The target is probable plastid-lipid-associated protein 11, chloroplastic (PAP11), from Arabidopsis thaliana.

Target sequence: CSIFANPAQRAKRKLLELISEEDRGLRTQKDPKKRDEIVNAIESMTVIGRSSITTDDSLSATWRLLWTTEKEQLFIIEKAGLFGTTAGDVLQVIDVNKRILNNVITFPPDGVFFVRSDIDIASPQRVNFRFNSAVLRGKNWELPLPPFGKGWFENVYMDGEIRVAKDIRGDYLIVDRAPYNWTESFV

Starting minibinder sequence: SPETYLEQAKELLREAIELARQAVELDRAGNYQEALDLYFQAIWKLLRALFELELALEQETDPSRREQLERLIKELEDKIREYEERARQLRELLS

Folding the sequences together gives this model.
């Protein structure tokens, strides 16, 4: 029982409960009613987060995917079996001071799909990004891939635990702060 | 629309087939590193094509067209596995 839960904390709890069994969004893709429920809960978080600054130093973190509607990301997660593996943690690694965003899909034990991006802060809640390079890496090999794409996302809610974002394509992203730091390593 | 996604998938497929053809030629010539790079580029385009086909299938309601898309999806998945297996073999030869 939360002695001091406020409406914002209750709205956050509801959102996290709604997404908890959705397999990061794979199940949601097949359930429009559930998607609508989650989007409505996201709109509540948007209202709570309105006018906050979500692009300060606290945005710098290793963020771990909880739920998304972004079809390309979900596709890669779903198709990991074609490579004899399953997708592990899916990450956004952001460093505001260095102006970088790395999108990472892990494929245990040794695989990673990694996209490097430059970012710039466009407003108190909006981040512009441009993909610079992409790499598909295995145990003893690495394949650079052509970079593609640019856009923006808005962090409509952020606190010490989670971040909720909307992007230029109308997709949603919900992430939490990973209990570890992920860094690019060739060793 | 299903038609738009299918059209995009066909273009990506054409590009992937050409890359794979070039990869096979290099593979047969013993230029394994160059072949490996082209196999992975082909695989990447096949994955993008597969993504477009799954979007088309998601929006397609006609049972006959859905079955056609499902067959094409399976065919592309088989090609991806084939090229990935050869790429893995080439990695062993180069190591």
């Amino acid at each position: 029982c939360s002695i001091f839960a406020n409406p914002a904390q209750r709205a956050k709890r509801k959102l996290l409960e709604l997404i908890s069994e959705e397999d990061r969004g794979l199940r949601t893709q097949k359930d429009p009613k559930k998607r609508d429920e989650i989007v409505n809960a996201i709109e509540s978080m948007t209202v709570i987060g309105r006018s906050s600054i979500t692009t300060d130093d606290s945005l710098s973190a290793t963020w771990r995917l909880l739920w998304t509607t972004e079809k390309e990301q979900l596709f890669i997660i779903e198709k990991a079996g074609l490579f004899g593996t399953t997708a592990g943690d899916v990450l956004q690694v952001i460093d505001v001071n260095k102006r970088i965003l790395n999108n990472v899909i892990t494929f245990p034990p040794d695989g990673v799909f990694f996209v490097r991006s430059d970012i710039d802060i466009a407003s108190p809640q909006r981040v512009n990004f441009r993909f610079n390079s992409a790499v598909l890496r295995g145990k003893n090999w690495e394949l650079p891939l052509p970079p593609f794409g640019k856009g923006w996302f808005e962090n409509v809610y952020m606190d010490g635990e989670i971040r909720v974002a909307k992007d230029i394509r109308g997709d949603y992203l919900i992430v939490d702060r990973a209990p570890y730091n992920w860094t690019e390593s060739f060793v | 629309s299903p038609e738009t996604y299918l059209e995009q998938a066909k273009e990506l497929l054409r590009e992937a087939i050409e890359l794979a053809r070039q990869a096979v030629e290099l593979d047969r010539a013993g230029n394994y590193q160059e072949a490996l790079d082209l196999y992975f580029q082909a695989i990447w385009k096949l994955l993008r094509a597969l993504f477009e086909l799954e979007l088309a299938l998601e929006q397609e309601t006609d049972p006959s067209r859905r079955e056609q898309l499902e067959r094409l999806i399976k065919e592309l998945e088989d090609k991806i596995r084939e090229y990935e297996e050869r790429a893995r073999q080439l990695r062993e030869l180069l190591s």

Nothing here has been measured: every structure and every effect on binding is a computed prediction.

The first mutant, containing Q41L+R48Y+L55E, is predicted to bind slightly more loosely than the starting sequence. Binder positions 41 and 48 on helix 2 previously had no steady partners, and now Leu41 meets target Leu143 while Tyr48 meets target Phe148. Position 55 trades packing against target Lys71 for a salt bridge. However, the pose shifts and binder Phe40, Leu50 and Glu54 lose contacts, which may offset the gains. The start remains the parent sequence, the one on which the next mutant is built.

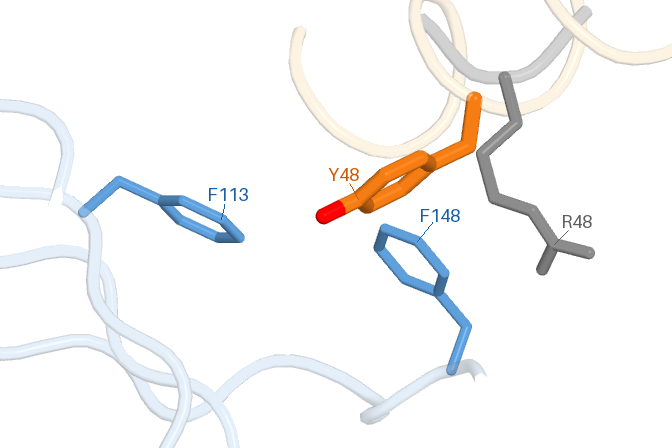
R48Y beside target Phe113 and Phe148, with the old side chain in gray, the new one in orange and target residues in blue. Each close-up shows one of several predicted models, with close polar atoms joined by dashes; only those that persist from model to model count as bonds in the text.

Should F40Y+W44I+L50W+R91I be made, recognition of the target is predicted to deteriorate. In the parent sequence, Phe40 rests on target Trp141 and Leu143, Trp44 on target Phe113 and Leu145, and Arg91 on target Trp141. The mutant sits differently: Tyr40 and Ile44 move to target Leu82, Trp50 lies against target Glu72, Phe75 and Ile76, and Ile91 has no steady partner. Giving up those contacts on the target's strands is the likely cost.

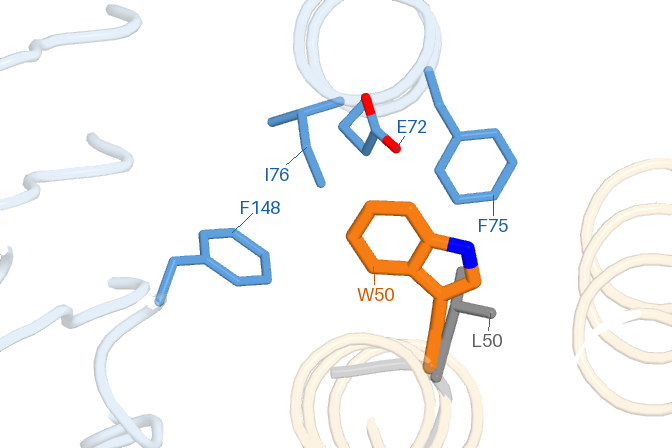
L50W near target Glu72, Phe75, Ile76 and Phe148, with the old binder laid onto the new pose.

With F40M+W44A+F51K+R91D, binding is expected to fall far below that of the parent sequence. The changes strip large aromatic side chains from helix 2, including Phe51, which lay against target Lys71, Glu72 and Phe75. The mutant cannot be placed reliably on the target, so its contacts are unknown. Lost hydrophobic surface is a plausible cause, though no single change can be blamed.

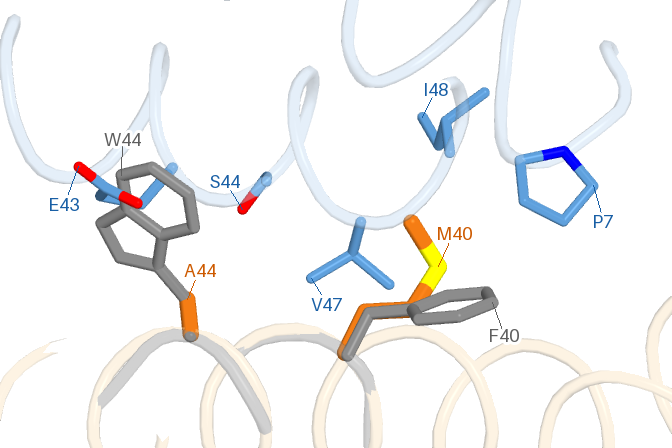
F40M+W44A with target Pro7, Glu43, Ser44, Val47 and Ile48, the old binder laid onto the new pose.

The sequence containing I17K+L26E+E84L+R91E+L93K is predicted to bind far more tightly and becomes the parent sequence. On helix 3, Leu84 replaces a glutamate against target Phe83, giving that ring a nonpolar neighbor. Glu91 still lies against target Trp141 and now hydrogen-bonds to it, whereas arginine bonded to the backbone of target Asn140. Binder positions 17, 26 and 93 make no steady target contact. That suggests 84 and 91 matter most, but the changes are not tested separately.

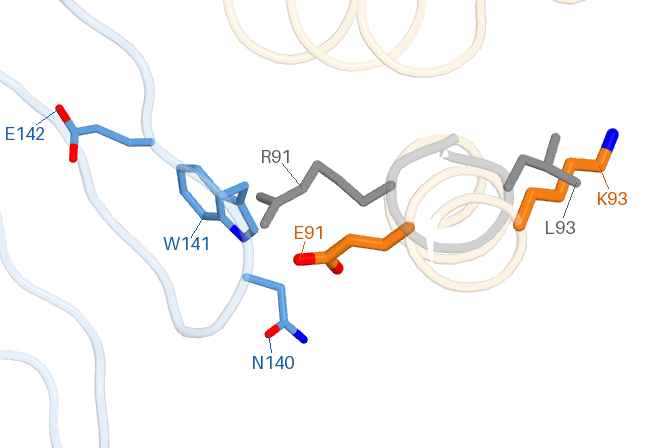
R91E+L93K with target Asn140, Trp141 and Glu142.

Should D37Y+L47F be made, predicted recognition improves, and both changes are carried forward. On helix 2, Leu47 reached only target Phe83, while the larger Phe47 also meets target Phe75, Ile76 and Lys79. Tyr37 settles against target Leu143 and Pro144, where aspartate had no steady contact. Both rings appear to cover more nonpolar surface, and either could account for the gain.

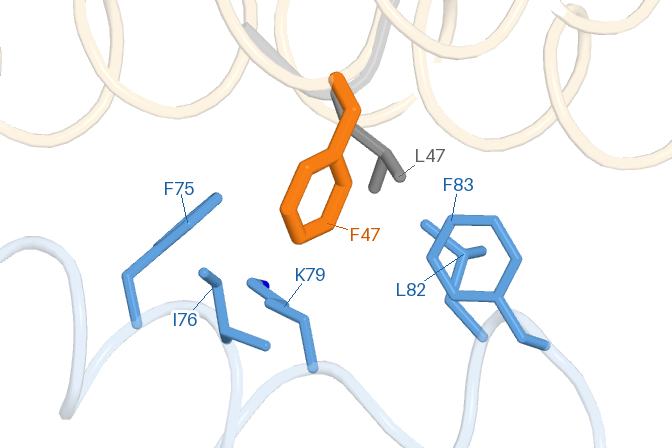
L47F among target Phe75, Ile76, Lys79, Leu82 and Phe83.

For the Y37L+F47Y mutant, binding is expected to drop sharply relative to the parent sequence. Leu37 only grazes target Glu142 and Leu143. Tyr47 keeps the neighbors that phenylalanine had and adds hydrogen bonds to the backbone of target Phe75 and Ile76. Those bonds look attractive, but burying a hydroxyl means stripping away its water, and in this hydrophobic site they may not repay the cost.

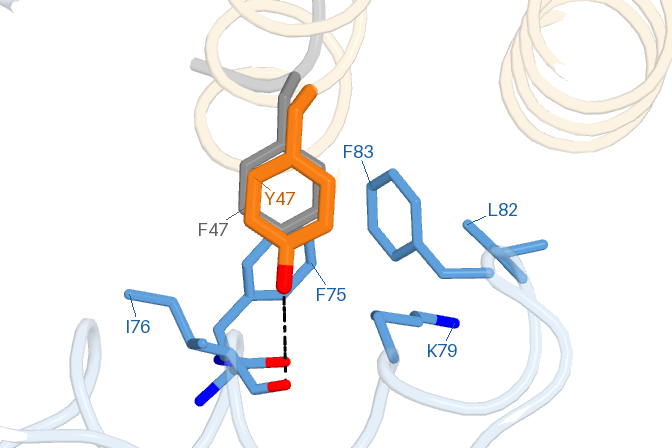
F47Y among target Phe75, Ile76, Lys79, Leu82 and Phe83.

The sequence containing Y37L+K45Q is predicted to bind slightly more tightly and takes over as the parent sequence. Position 37 leaves target Leu143 and Pro144 for Trp141. Binder Leu36 joins it there, and binder Gln41 picks up target Leu143. Position 45 has no steady contact before or after. Since Y37L is tolerated here, F47Y is the likelier cause of the previous mutant's large loss.

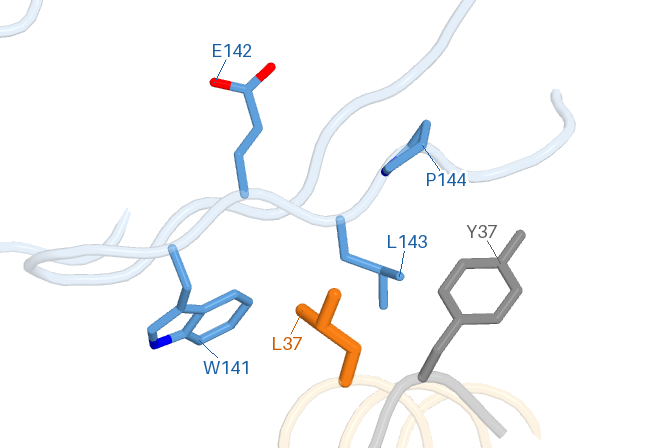
Y37L beside target Trp141, Glu142, Leu143 and Pro144.

Should Q41Y be made, recognition is predicted to continue essentially unaltered. Like glutamine, Tyr41 touches target Leu143, and it adds packing on target Leu145 and a hydrogen bond to the backbone of target Pro144. Meanwhile, binder Leu36, Leu37 and Glu91 stop packing against target Trp141. The ring seems to trade one patch for another, and the parent sequence keeps Gln41.

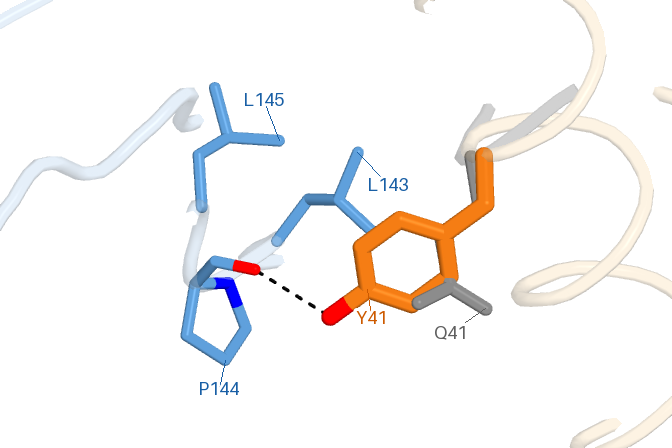
Q41Y beside target Leu143, Pro144 and Leu145.

Once Q33L+Q45K is introduced, binding is expected to decrease relative to the parent sequence. Gln33 on helix 2 only brushed target Trp141, and Leu33 has no steady partner. Neither does the restored Lys45. The contacts do not explain this loss.

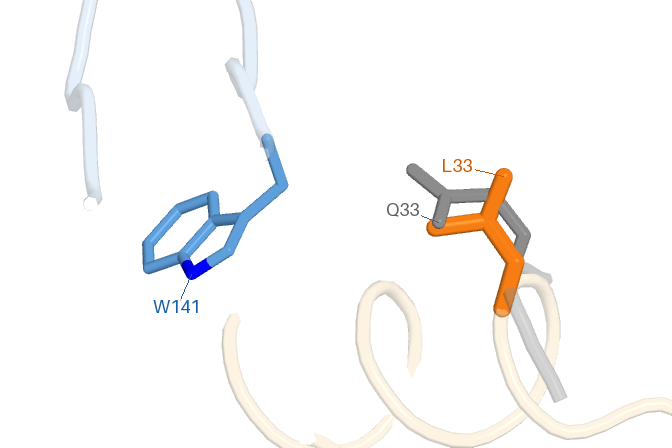
Q33L near target Trp141.

The sequence containing Q45K+F51W is predicted to bind more loosely. Trp51 lies against the same target residues as Phe51, namely Lys71, Glu72 and Phe75, while the salt bridge from binder Glu54 to target Lys79 disappears. The bigger ring finds no new partner and may disturb the local fit, although Q45K could contribute.

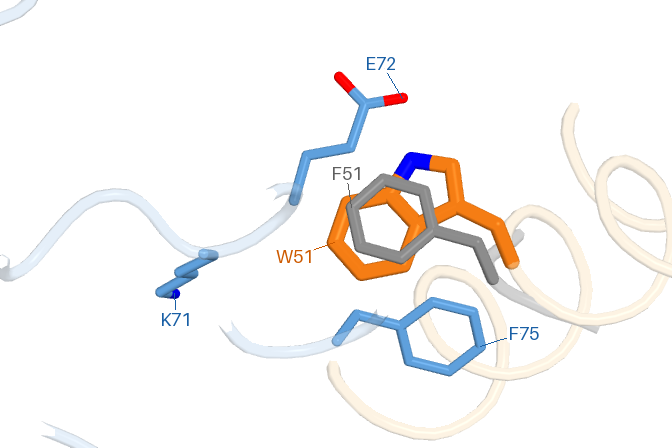
F51W beside target Lys71, Glu72 and Phe75.

Should Q33R+Q45K be made, predicted recognition stays about the same, and the parent sequence is retained. Where glutamine brushed target Trp141, Arg33 hydrogen-bonds to the backbone of target Asn140, and binder Glu91 gains contacts with target Lys139 and Asn140. Polar contacts on this loop may be worth little in competition with water, or Q45K may mask a small benefit.

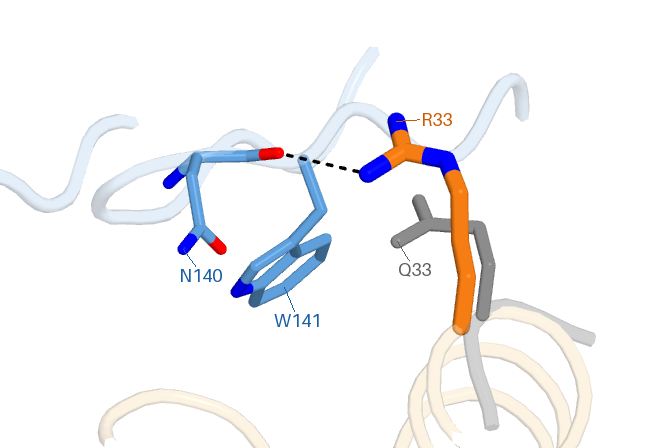
Q33R near target Asn140 and Trp141.

With Q45K+L55W, binding is expected to decrease greatly relative to the parent sequence. Leu55 on helix 2 hardly reached target Lys71, whereas Trp55 presses against it. That lysine loses its salt bridge to binder Glu58, and binder Glu54 ends up near the similarly charged target Glu78. The added bulk appears to buy packing at the expense of favorable charge pairing.

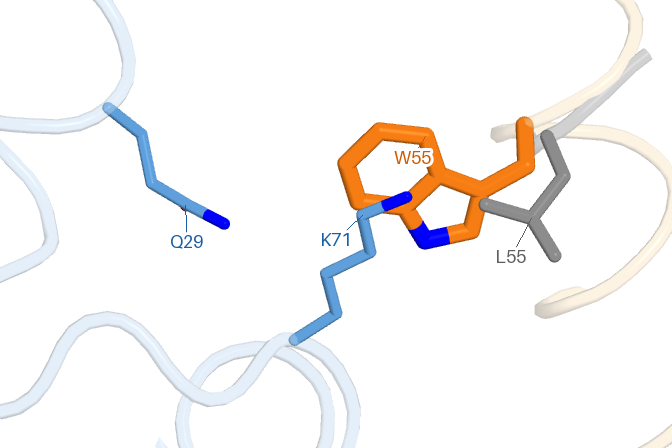
L55W near target Gln29 and Lys71.

The sequence containing Q45K+I80F is predicted to bind slightly more tightly and becomes the parent sequence. On helix 3, Phe80 contacts target Leu82 and Phe83 just as isoleucine did, and its broader ring may cover them better. The gain comes even though binder Glu54 loses its salt bridge to target Lys79 and binder Arg81 slips off target Leu82. No earlier mutant with Q45K improved, so I80F is the likelier source.

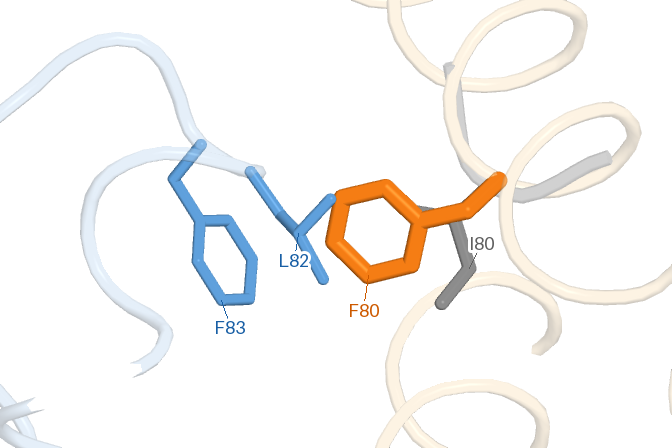
I80F beside target Leu82 and Phe83.

Should F80I+R81Y be made, recognition is predicted to deteriorate. Tyr81 packs against target Leu82, which Arg81 only skimmed, but Ile80 lets go of that leucine and retains just target Phe83. A ring at binder position 81 apparently cannot stand in for one at 80.

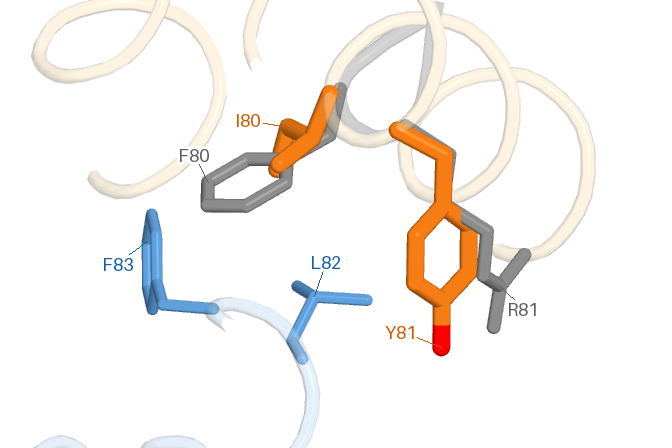
F80I+R81Y beside target Leu82 and Phe83.

For the L38K mutant, binding is expected to stay level with the parent sequence. Neither leucine nor lysine at this helix 2 position makes steady contact with the target, which probably explains the tolerance. Binder Glu91 loses a hydrogen bond to the backbone of target Lys139 at no evident cost. The change is not kept.

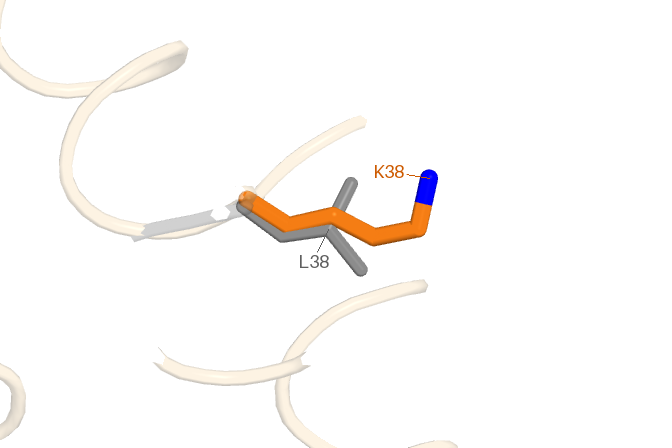
L38K, with no target residue close enough to be drawn.

The sequence containing L36M+F80I is predicted to bind slightly more loosely. Met36 on helix 2 rests on target Trp141 as leucine did, while Ile80 again gives up target Leu82. The salt bridge between binder Glu54 and target Lys79 returns without rescuing the mutant. Reduced packing at 80 is a reasonable explanation, though methionine may play a part.

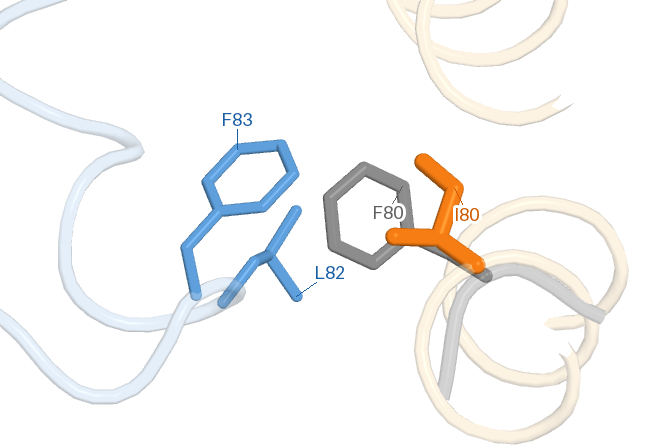
F80I beside target Leu82 and Phe83.

Should E54L+F80I be made, predicted recognition worsens. Leu54 on helix 2 keeps glutamate's contact with target Phe75 but removes a negative charge near target Lys79. Ile80 makes only glancing contact with target Leu82, where phenylalanine covered both Leu82 and Phe83, and binder Glu91 loses its bond to the backbone of target Lys139. Either change could be responsible, and neither is kept.

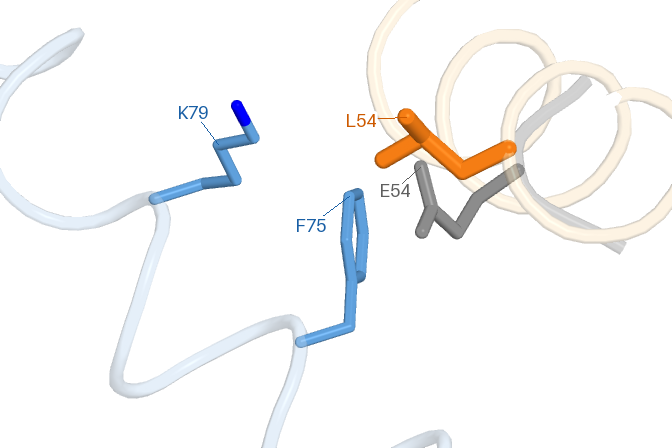
E54L near target Phe75 and Lys79.

The best design overall is the one produced by Q45K+I80F. It differs from the start by I17K+L26E+D37L+L47F+I80F+E84L+R91E+L93K and is predicted to bind far more tightly, through a confidently modelled interface.

Final sequence: SPETYLEQAKELLREAKELARQAVEEDRAGNYQEALLLYFQAIWKLFRALFELELALEQETDPSRREQLERLIKELEDKFREYLERARQLEEKLS

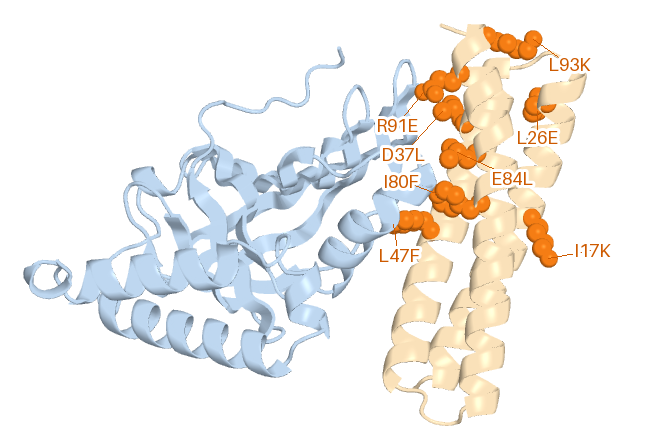
The final complex, with the target in pale blue, the binder in pale orange and side chains that differ from the start as orange spheres.

The predictions favor a binder that covers both the helical and the strand portions of a largely hydrophobic site on PAP11. Against the target's helical Phe75, Ile76, Leu82 and Phe83, they favor phenylalanine at binder positions 47 and 80 and leucine at 84, supported by Ile43, Leu50 and Phe51. These preferences are inferred from changes made in combination.

On the strands, the favored designs keep the large aromatic Trp44 against target Phe113, Leu136 and Leu145, and gather the nonpolar Leu36, Leu37 and Phe40 around target Trp141. Glutamine and tyrosine serve about equally at binder position 41. Polar binder residues complete the interface: Glu58 pairs with target Lys71, Arg88 bonds to the backbone of target Phe83, and Glu91 hydrogen-bonds along target Lys139 to Trp141.

The predictions argue against removing the helix 2 aromatics together, and they suggest avoiding a hydroxyl at binder position 47, tryptophan at 51 or 55, and a return to isoleucine at 80. Extra hydrogen bonds or salt bridges do not reliably improve predicted binding. The better prospect is a well-fitted nonpolar side chain that extends the hydrophobic contact while leaving the pose and the aromatic anchors in place.